# Reading a nanobody interface on a CYTH domain

The starting design is a nanobody that sits with all three CDR loops against the strands and loops of a CYTH domain-containing protein from Actinomycetota. All structures and mutation effects here come from computation, with nothing measured at the bench.

Target sequence: MPLEIERKFLVTGDPPVDGAETRLIEQGYLPTGEGGTEVRIRRNDDQCRLTVKHGSGLVRTEVDLTMSPADFDALWPLTEGARVTKVRHKVLDGGVEIEVDVFQGGLRGLCVAEVEFADRDQAGRYTPPAWFGREVTGLPEFGNRSLARNGRPGGDR

Starting nanobody: QVQLVESGGALVQPGGSLRLSCAASGFTVYYYLMRWYRQAPGKEREWVAGIIGADDPTKYEDSVKGRFTISRDDARNTVYLQMNSLKPEDTAVYYCAKGQSFGKKKSADYWGQGTQVTVSS

Predicted starting complex, target first:
């Protein structure tokens, strides 16, 4: 399975979103028992996906499946209390694709940039643009599941 | 089947106001970047305004800022364009569109039939 290497930043400036591909994303987490399994459903317009991740740390089992909008609608009520709604812009800056997420509803005011890298060396050499704010890579409270369940982290500036 | 039906276009005097409506069917406007465009005689179609998201931001072409307001009624699956302080330069066919990209873009997945706005004395 390919290794995902990702850095995550708060966005406090004006991101260069003009011309960027833009979609509303709704995602929610199904209740799961103990044991490190996460089940996420996500809707991006008419594209619905179910993602199952298992394990912890750097290496996880991940399965990502297409699902019908009807199945999404049937499962969606089960995600109550564990949801994220966001507008995602796919920004190309310096030859790198940046996902800029503008959070909605109870997470209003939060904007996050995510950058994925081919390897650790690329990630280490990356110089964030001026419109990035504080790096929050690896902070559990800024993970989408934690945001969905717990809301914005305290002391958000 | 996706449909966008614009209405509300009329002949008005300079300084007047109009509210355009765009009733959508076959999809839910909430999930999409919705836009208004206009096309004056002999001109290319130009972007006017766009809206996406419940909390957030509407964007406007510079020449209409402060005069036009885009809004959305999700319960009625309808997008509006409130046009105030109308000028002869606003004369155009106005189109509602389901957009693909943020900002000033020419492309859209679907267009309505348009509604004529004429501003003249």
């Amino acid at each position: 399975m390919p290794l995902e290497i990702e850095r995550k930043f708060l966005v406090t400036g004006d991101p260069p979103v003009d011309g960027a591909e833009t979609r509303l994303i709704e995602q929610g987490y199904l209740p799961t028992g103990e044991g490190g399994t996460e089940v996420r459903i996500r809707r991006n317009d008419d594209q619905c996906r179910l993602t199952v991740k298992h394990g912890s740390g750097l290496v996880r089992t991940e399965v990502d499946l297409t699902m019908s909008p009807a199945d999404f609608d049937a499962l969606w009520p089960l995600t109550e209390g564990a949801r994220v709604t966001k507008v995602r812009h796919k920004v190309l800056d310096g030859g790198v694709e940046i996902e800029v997420d503008v959070f909605q509803g109870g997470l209003r005011g939060l904007c996050v940039a995510e950058v994925e890298f081919a390897d650790r060396d690329q990630a280490g050499r990356y110089t964030p643009p001026a419109w990035f704010g504080r790096e929050v890579t690896g902070l559990p409270e800024f993970g989408n599941r934690s945001l969905a369940r717990n809301g914005r982290p305290g002391g958000d500036r | 089947q996706v449909q966008l039906v614009e209405s509300g276009g009329a002949l008005v005097q300079p300084g007047g106001s109009l509210r355009l409506s765009c009733a959508a069917s076959g999809f839910t406007v909430y999930y999409y970047l919705m836009r208004w465009y206009r096309q004056a005689p002999g001109k290319e179609r130009e972007w006017v305004a766009g809206i996406i998201g419940a909390d957030d931001p509407t964007k406007y072409e510079d020449s209409v800022k402060g005069r036009f307001t885009i809004s959305r009624d999700d319960a009625r699956n309808t997008v509006y364009l409130q046009m105030n302080s109308l000028k002869p330069e606003d004369t155009a066919v106005y189109y509602c569109a389901k957009g693909q990209s943020f900002g000033k873009k020419k492309s859209a997945d679907y267009w309505g039939q348009g509604t004529q706005v004429t501003v003249s004395s």

Residues are numbered sequentially along each chain, without an antibody scheme. In CDR1, Y30, Y31 and Y32 cover target L24, E26, R43 and D45. In CDR2, I52 rests on target T22, R23 and V87, while A54 and D55 engage the target loop around Q104. In CDR3, F102 lies against target V17, T22 and H89, its backbone hydrogen-bonded to those of G19 and A20.

## The CDR3 ring and the CDR2 flank

Round 1 makes F102V, and the result is about as good a predicted binder as the start. Valine gives up the ring's packing and the backbone hydrogen bonds, and only grazes target G19 and A20. The contacts don't explain why this costs so little. The working design, meaning the best so far, keeps F102.

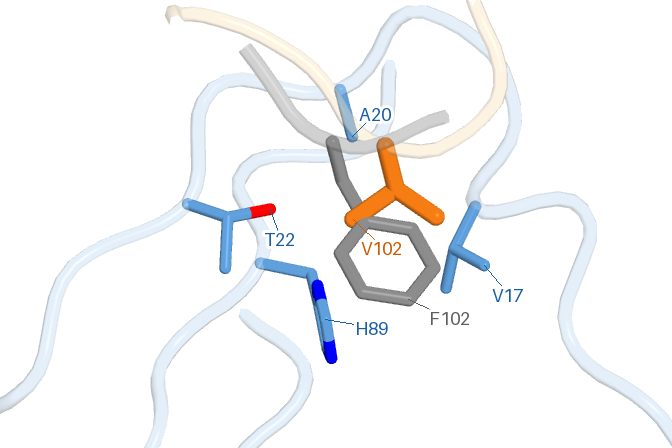
F102V, with the old side chain in gray, the new one in orange, and target V17, A20, T22 and H89 in blue. In every panel, a dashed line is a polar contact in that particular model; the discussion ignores those that don't recur across predictions.

Round 2 tries P57T, which gives a far better predicted binder. Proline had no stable contact, and threonine merely brushes target V87 and Q104. Elsewhere, binder K59 settles against target D18, while binder Y31 leaves target L24. With so little direct contact, the gain may come from a change in the shape of CDR2. T57 joins the working design.

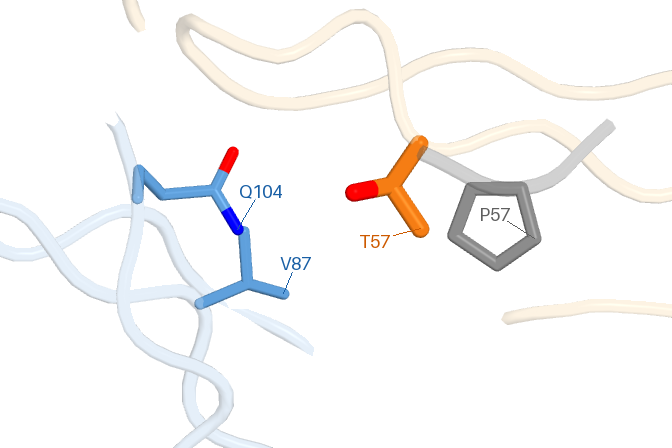
P57T beside target V87 and Q104.

## The aromatic residues of CDR1 and CDR3

With Y30P in round 3, the nanobody is a far poorer predicted binder. The tyrosine lay against target L24 and E26 and hydrogen-bonded to E26. Proline has neither an aromatic ring nor a hydroxyl and may also distort the loop, but the variant cannot be placed reliably, so its contacts are unknown. Y30 stays.

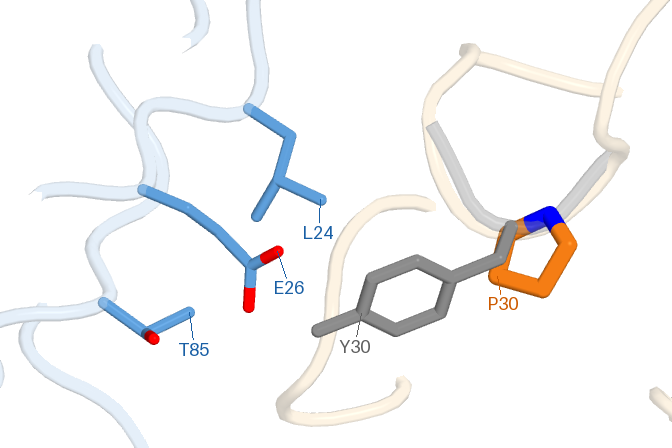
Y30P laid onto the earlier design's pose, near target L24, E26 and T85.

Round 4 tests F102Y and yields a much poorer predicted binder. The ring trades target V17 and H89 for T22 and R23, and the backbone bonds to target G19 and A20 disappear. Binder D55 and K59 also lose their packing against target R108 and D18. The added hydroxyl may be hard to accommodate where phenylalanine sat, and the mutation is dropped.

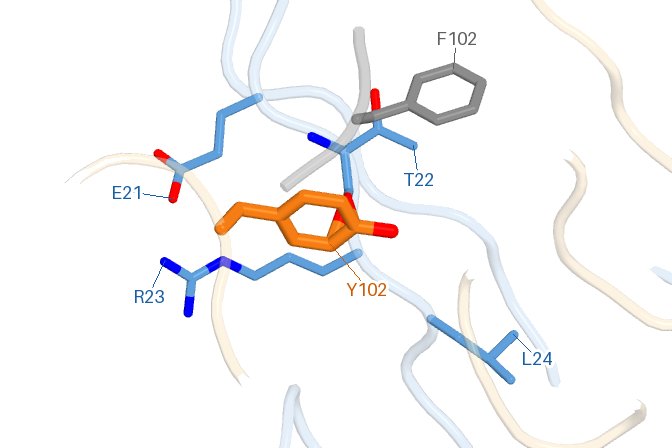
F102Y near target E21, T22, R23 and L24, with the old binder laid onto the new pose.

F102H, in round 5, makes a far poorer predicted binder too. The smaller, more polar histidine finds no lasting contact. CDR1 gains hydrogen bonds to target L24 and D45, but binder I52 comes away from target R23 and L24, suggesting a shift across the interface. Phenylalanine remains.

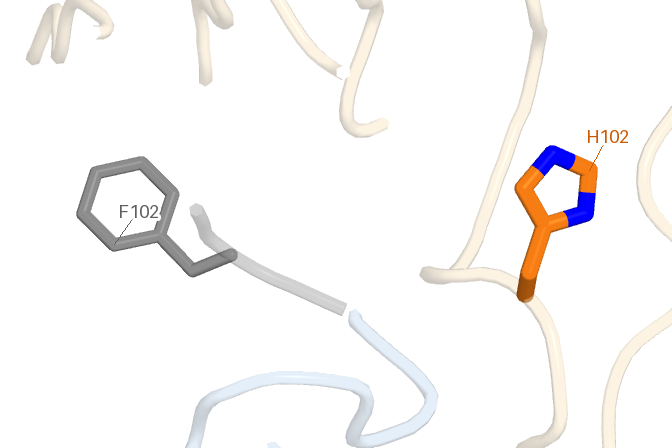
F102H, with the old binder laid onto the new pose and no target residue close enough to draw.

## CDR1 and CDR2 along the target's strands

Round 6 pairs D55Q with Q100E, and the variant is a far poorer predicted binder. Binder D55 formed a salt bridge with target R108 and hydrogen bonds to Q104 and G105, while binder Q100 bonded to target T22 and R23. The mutations remove a negative charge at one site and add one at the other. No dependable pose emerges, and neither mutation can be blamed alone. Both are discarded.

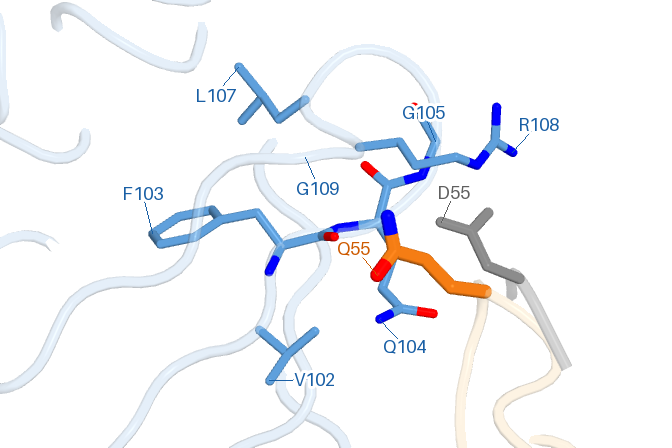
D55Q laid onto the earlier design's pose, by target residues including Q104, G105 and R108.

Round 7 brings Y30S, a much poorer predicted binder than the working design. Serine keeps a hydroxyl but seems too short to deliver it to target E26, and it only skims target L24. The tyrosine is retained.

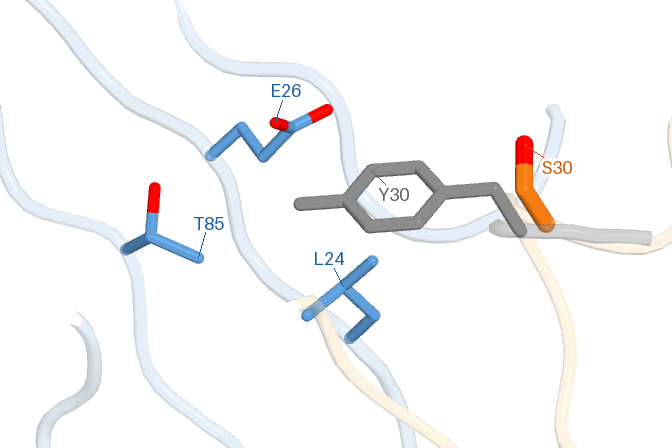
Y30S with target L24, E26 and T85.

In round 8, T57I produces a poorer predicted binder. Isoleucine nestles against target V87 and V102, a natural hydrophobic match where threonine made only light contact, and binder Y31 gains contacts too. However, binder Y32 loses its hydrogen bond to target D46, and binder K104 and K105 let go of target D18 and G19. Those losses may outweigh the local packing, so T57 stays.

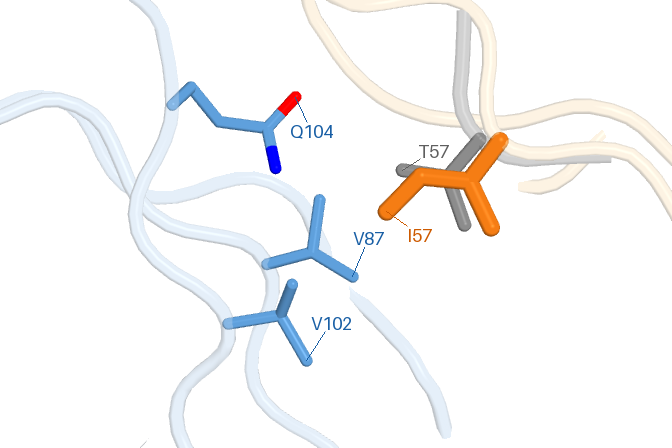
T57I next to target V87, V102 and Q104.

Y30R follows in round 9 and is a far poorer predicted binder. Arginine forms a salt bridge with target E26 but lacks the tyrosine's packing against L24 and E26. Binder I52, D55 and K59 lose packing as well, although Y31 gains contacts. Together with proline and serine, this suggests that the site favors a broad ring with a polar tip. Y30 is kept.

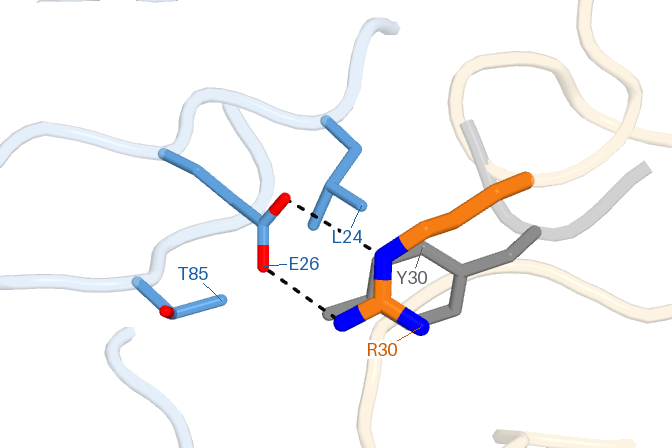
Y30R with target L24, E26 and T85.

Round 10 introduces A54P, and the nanobody becomes a better predicted binder. Alanine offered a backbone hydrogen bond to target Q104, whereas proline presses against target T85 and Q104. Binder Y31 also gains a hydrogen bond to target D73, and binder F102 regains target T22. Proline plausibly fills space while steadying the loop, and P54 is carried forward alongside T57.

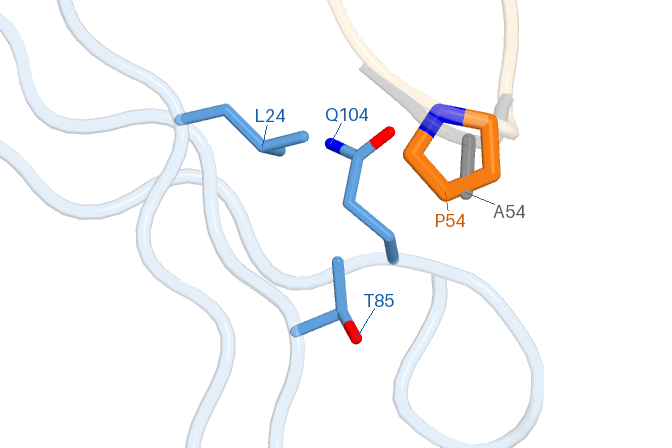
A54P near target L24, T85 and Q104.

Y31I, the mutation in round 11, gives a poorer predicted binder. Isoleucine still leans on target R43 but has no hydroxyl to bond with target D73, and neighboring binder Y32 loses its packing against target D46. A purely hydrophobic side chain appears less suited to this charged patch. The working design keeps Y31.

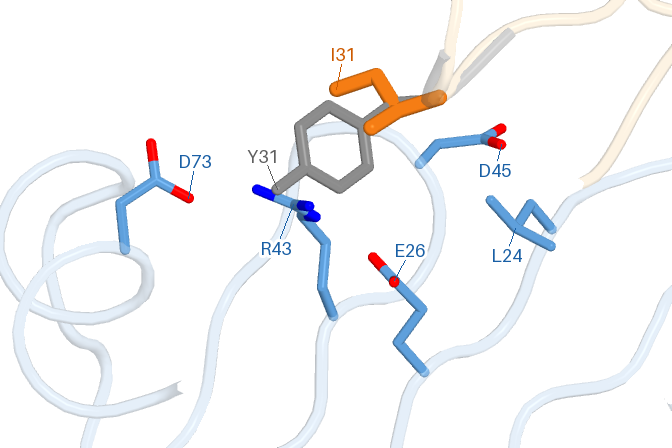
Y31I among target L24, E26, R43, D45 and D73.

## CDR2 and CDR3 around the target's loops

Round 12 combines F102W and K104Y, making a poorer predicted binder. Tryptophan preserves the backbone bonds to target G19 and A20 and the contact with T22, but loses V17 and H89. Binder Y104 rests on target G19, without the backbone bond that lysine made to D18. Binder Y31 and K59 also lose contacts with target D73 and D18. Extra bulk may be the problem, though the two effects cannot be separated. Neither mutation is kept.

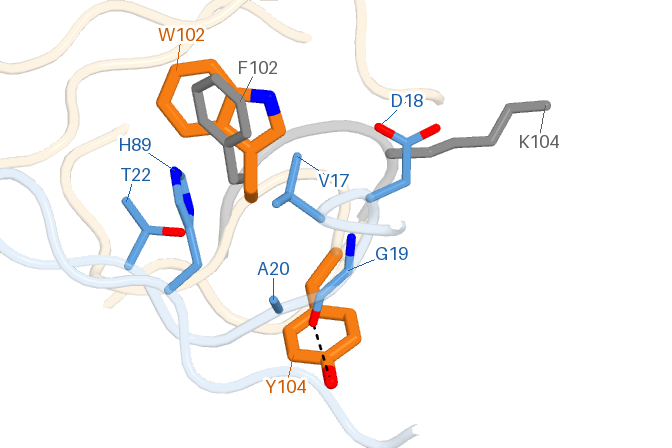
F102W and K104Y beside target V17 through A20, T22 and H89.

P54Q and D55N arrive together in round 13, and the result is a far poorer predicted binder. Binder Q54 still reaches target T85 and makes a backbone bond to Q104. Binder N55 still touches target G105 and R108, but a neutral amide cannot form the salt bridge. Binder Y31, Y32 and K59 lose contacts too. The missing charge and a looser backbone are both plausible causes, and the pair is dropped.

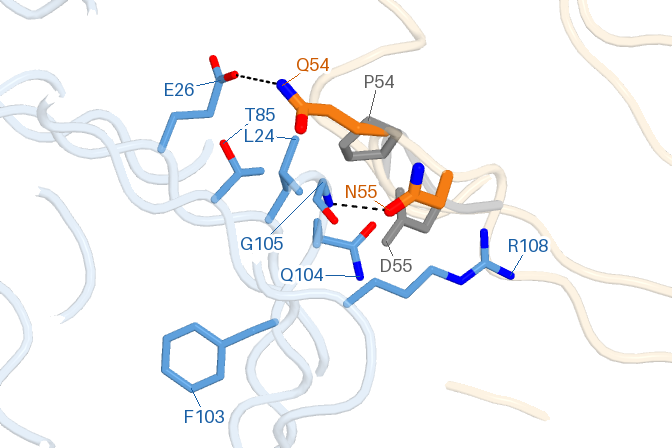
P54Q and D55N with target residues including T85, Q104, G105 and R108.

Round 14 repeats F102Y, now with P54 present, and gets a poorer predicted binder. The ring again leaves target V17 and H89, this time for R23 and K90. The backbone bonds to target G19 and A20 vanish, as does the packing of binder K59 against target D18. The hydroxyl seems unwelcome in either background, so F102 stays.

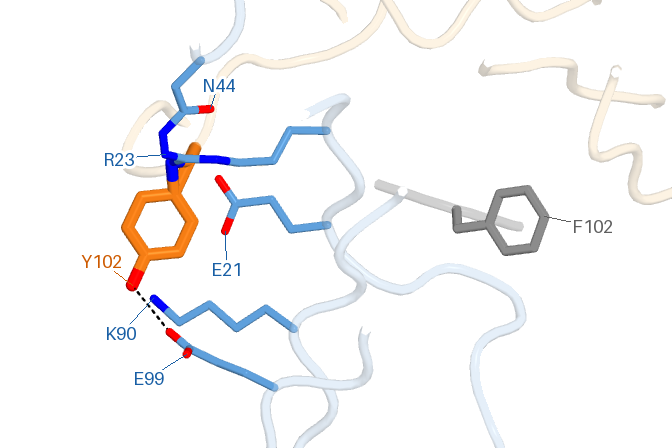
F102Y near target residues including R23 and K90, with the old binder laid onto the new pose.

Round 15 makes T57M and S107D, which together give a better predicted binder. Methionine lies against target V87 and V102, while binder position 107 has no persistent contact before or after. Isoleucine reached the same valines and fared worse, so perhaps flexible, unbranched methionine fits without disturbing other contacts. An indirect contribution from binder D107 cannot be excluded. Both mutations enter the working design.

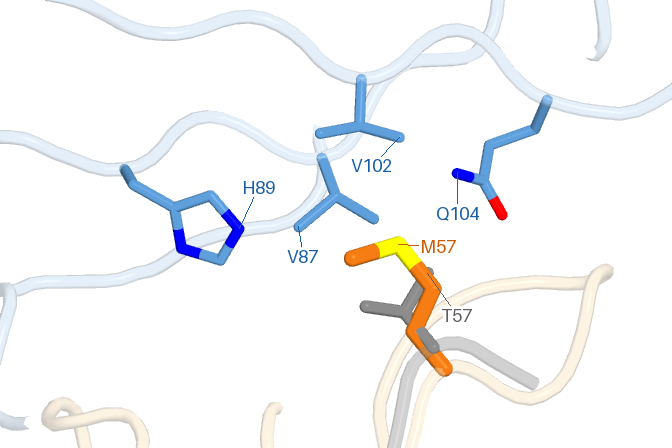
T57M with target V87, H89, V102 and Q104.

## The whole interface

The best design carries A54P, P57M and S107D. It is a far better predicted binder than the start, and its interface is modelled with confidence.

Final nanobody: QVQLVESGGALVQPGGSLRLSCAASGFTVYYYLMRWYRQAPGKEREWVAGIIGPDDMTKYEDSVKGRFTISRDDARNTVYLQMNSLKPEDTAVYYCAKGQSFGKKKDADYWGQGTQVTVSS

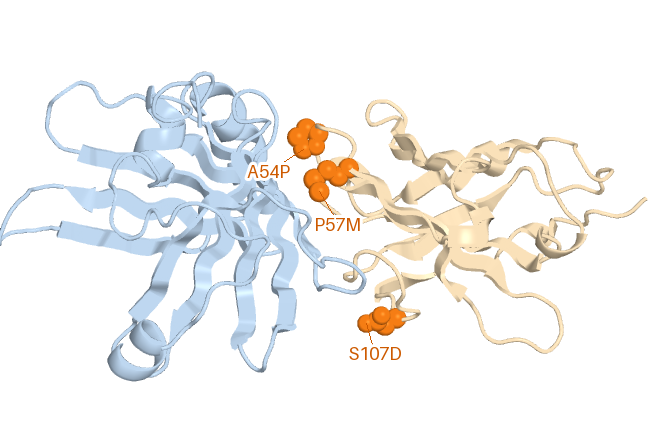
The final complex, with the target in pale blue, the binder in pale orange, and side chains that differ from the start as orange spheres.

In CDR1, the predictions favor tyrosines that both pack and hydrogen-bond: Y30 at target L24 and E26, and Y31 at target R43 and D73. Proline, serine and arginine at binder position 30 are costly, and isoleucine at 31 less so. Binder Y32 and I52 also carry the interface, but were never varied.

In CDR2, they favor proline at 54 against target T85 and Q104, and aspartate at 55 opposite target R108, though that charge was only removed in paired mutations. Position 57 does better with threonine than with proline or isoleucine, and better still with methionine accompanied by binder D107.

In CDR3, they favor a nonpolar side chain at 102. Phenylalanine fits against target V17, T22 and H89, and valine is tolerated in the starting design. Tyrosine and histidine are best avoided there, as is tryptophan combined with K104Y.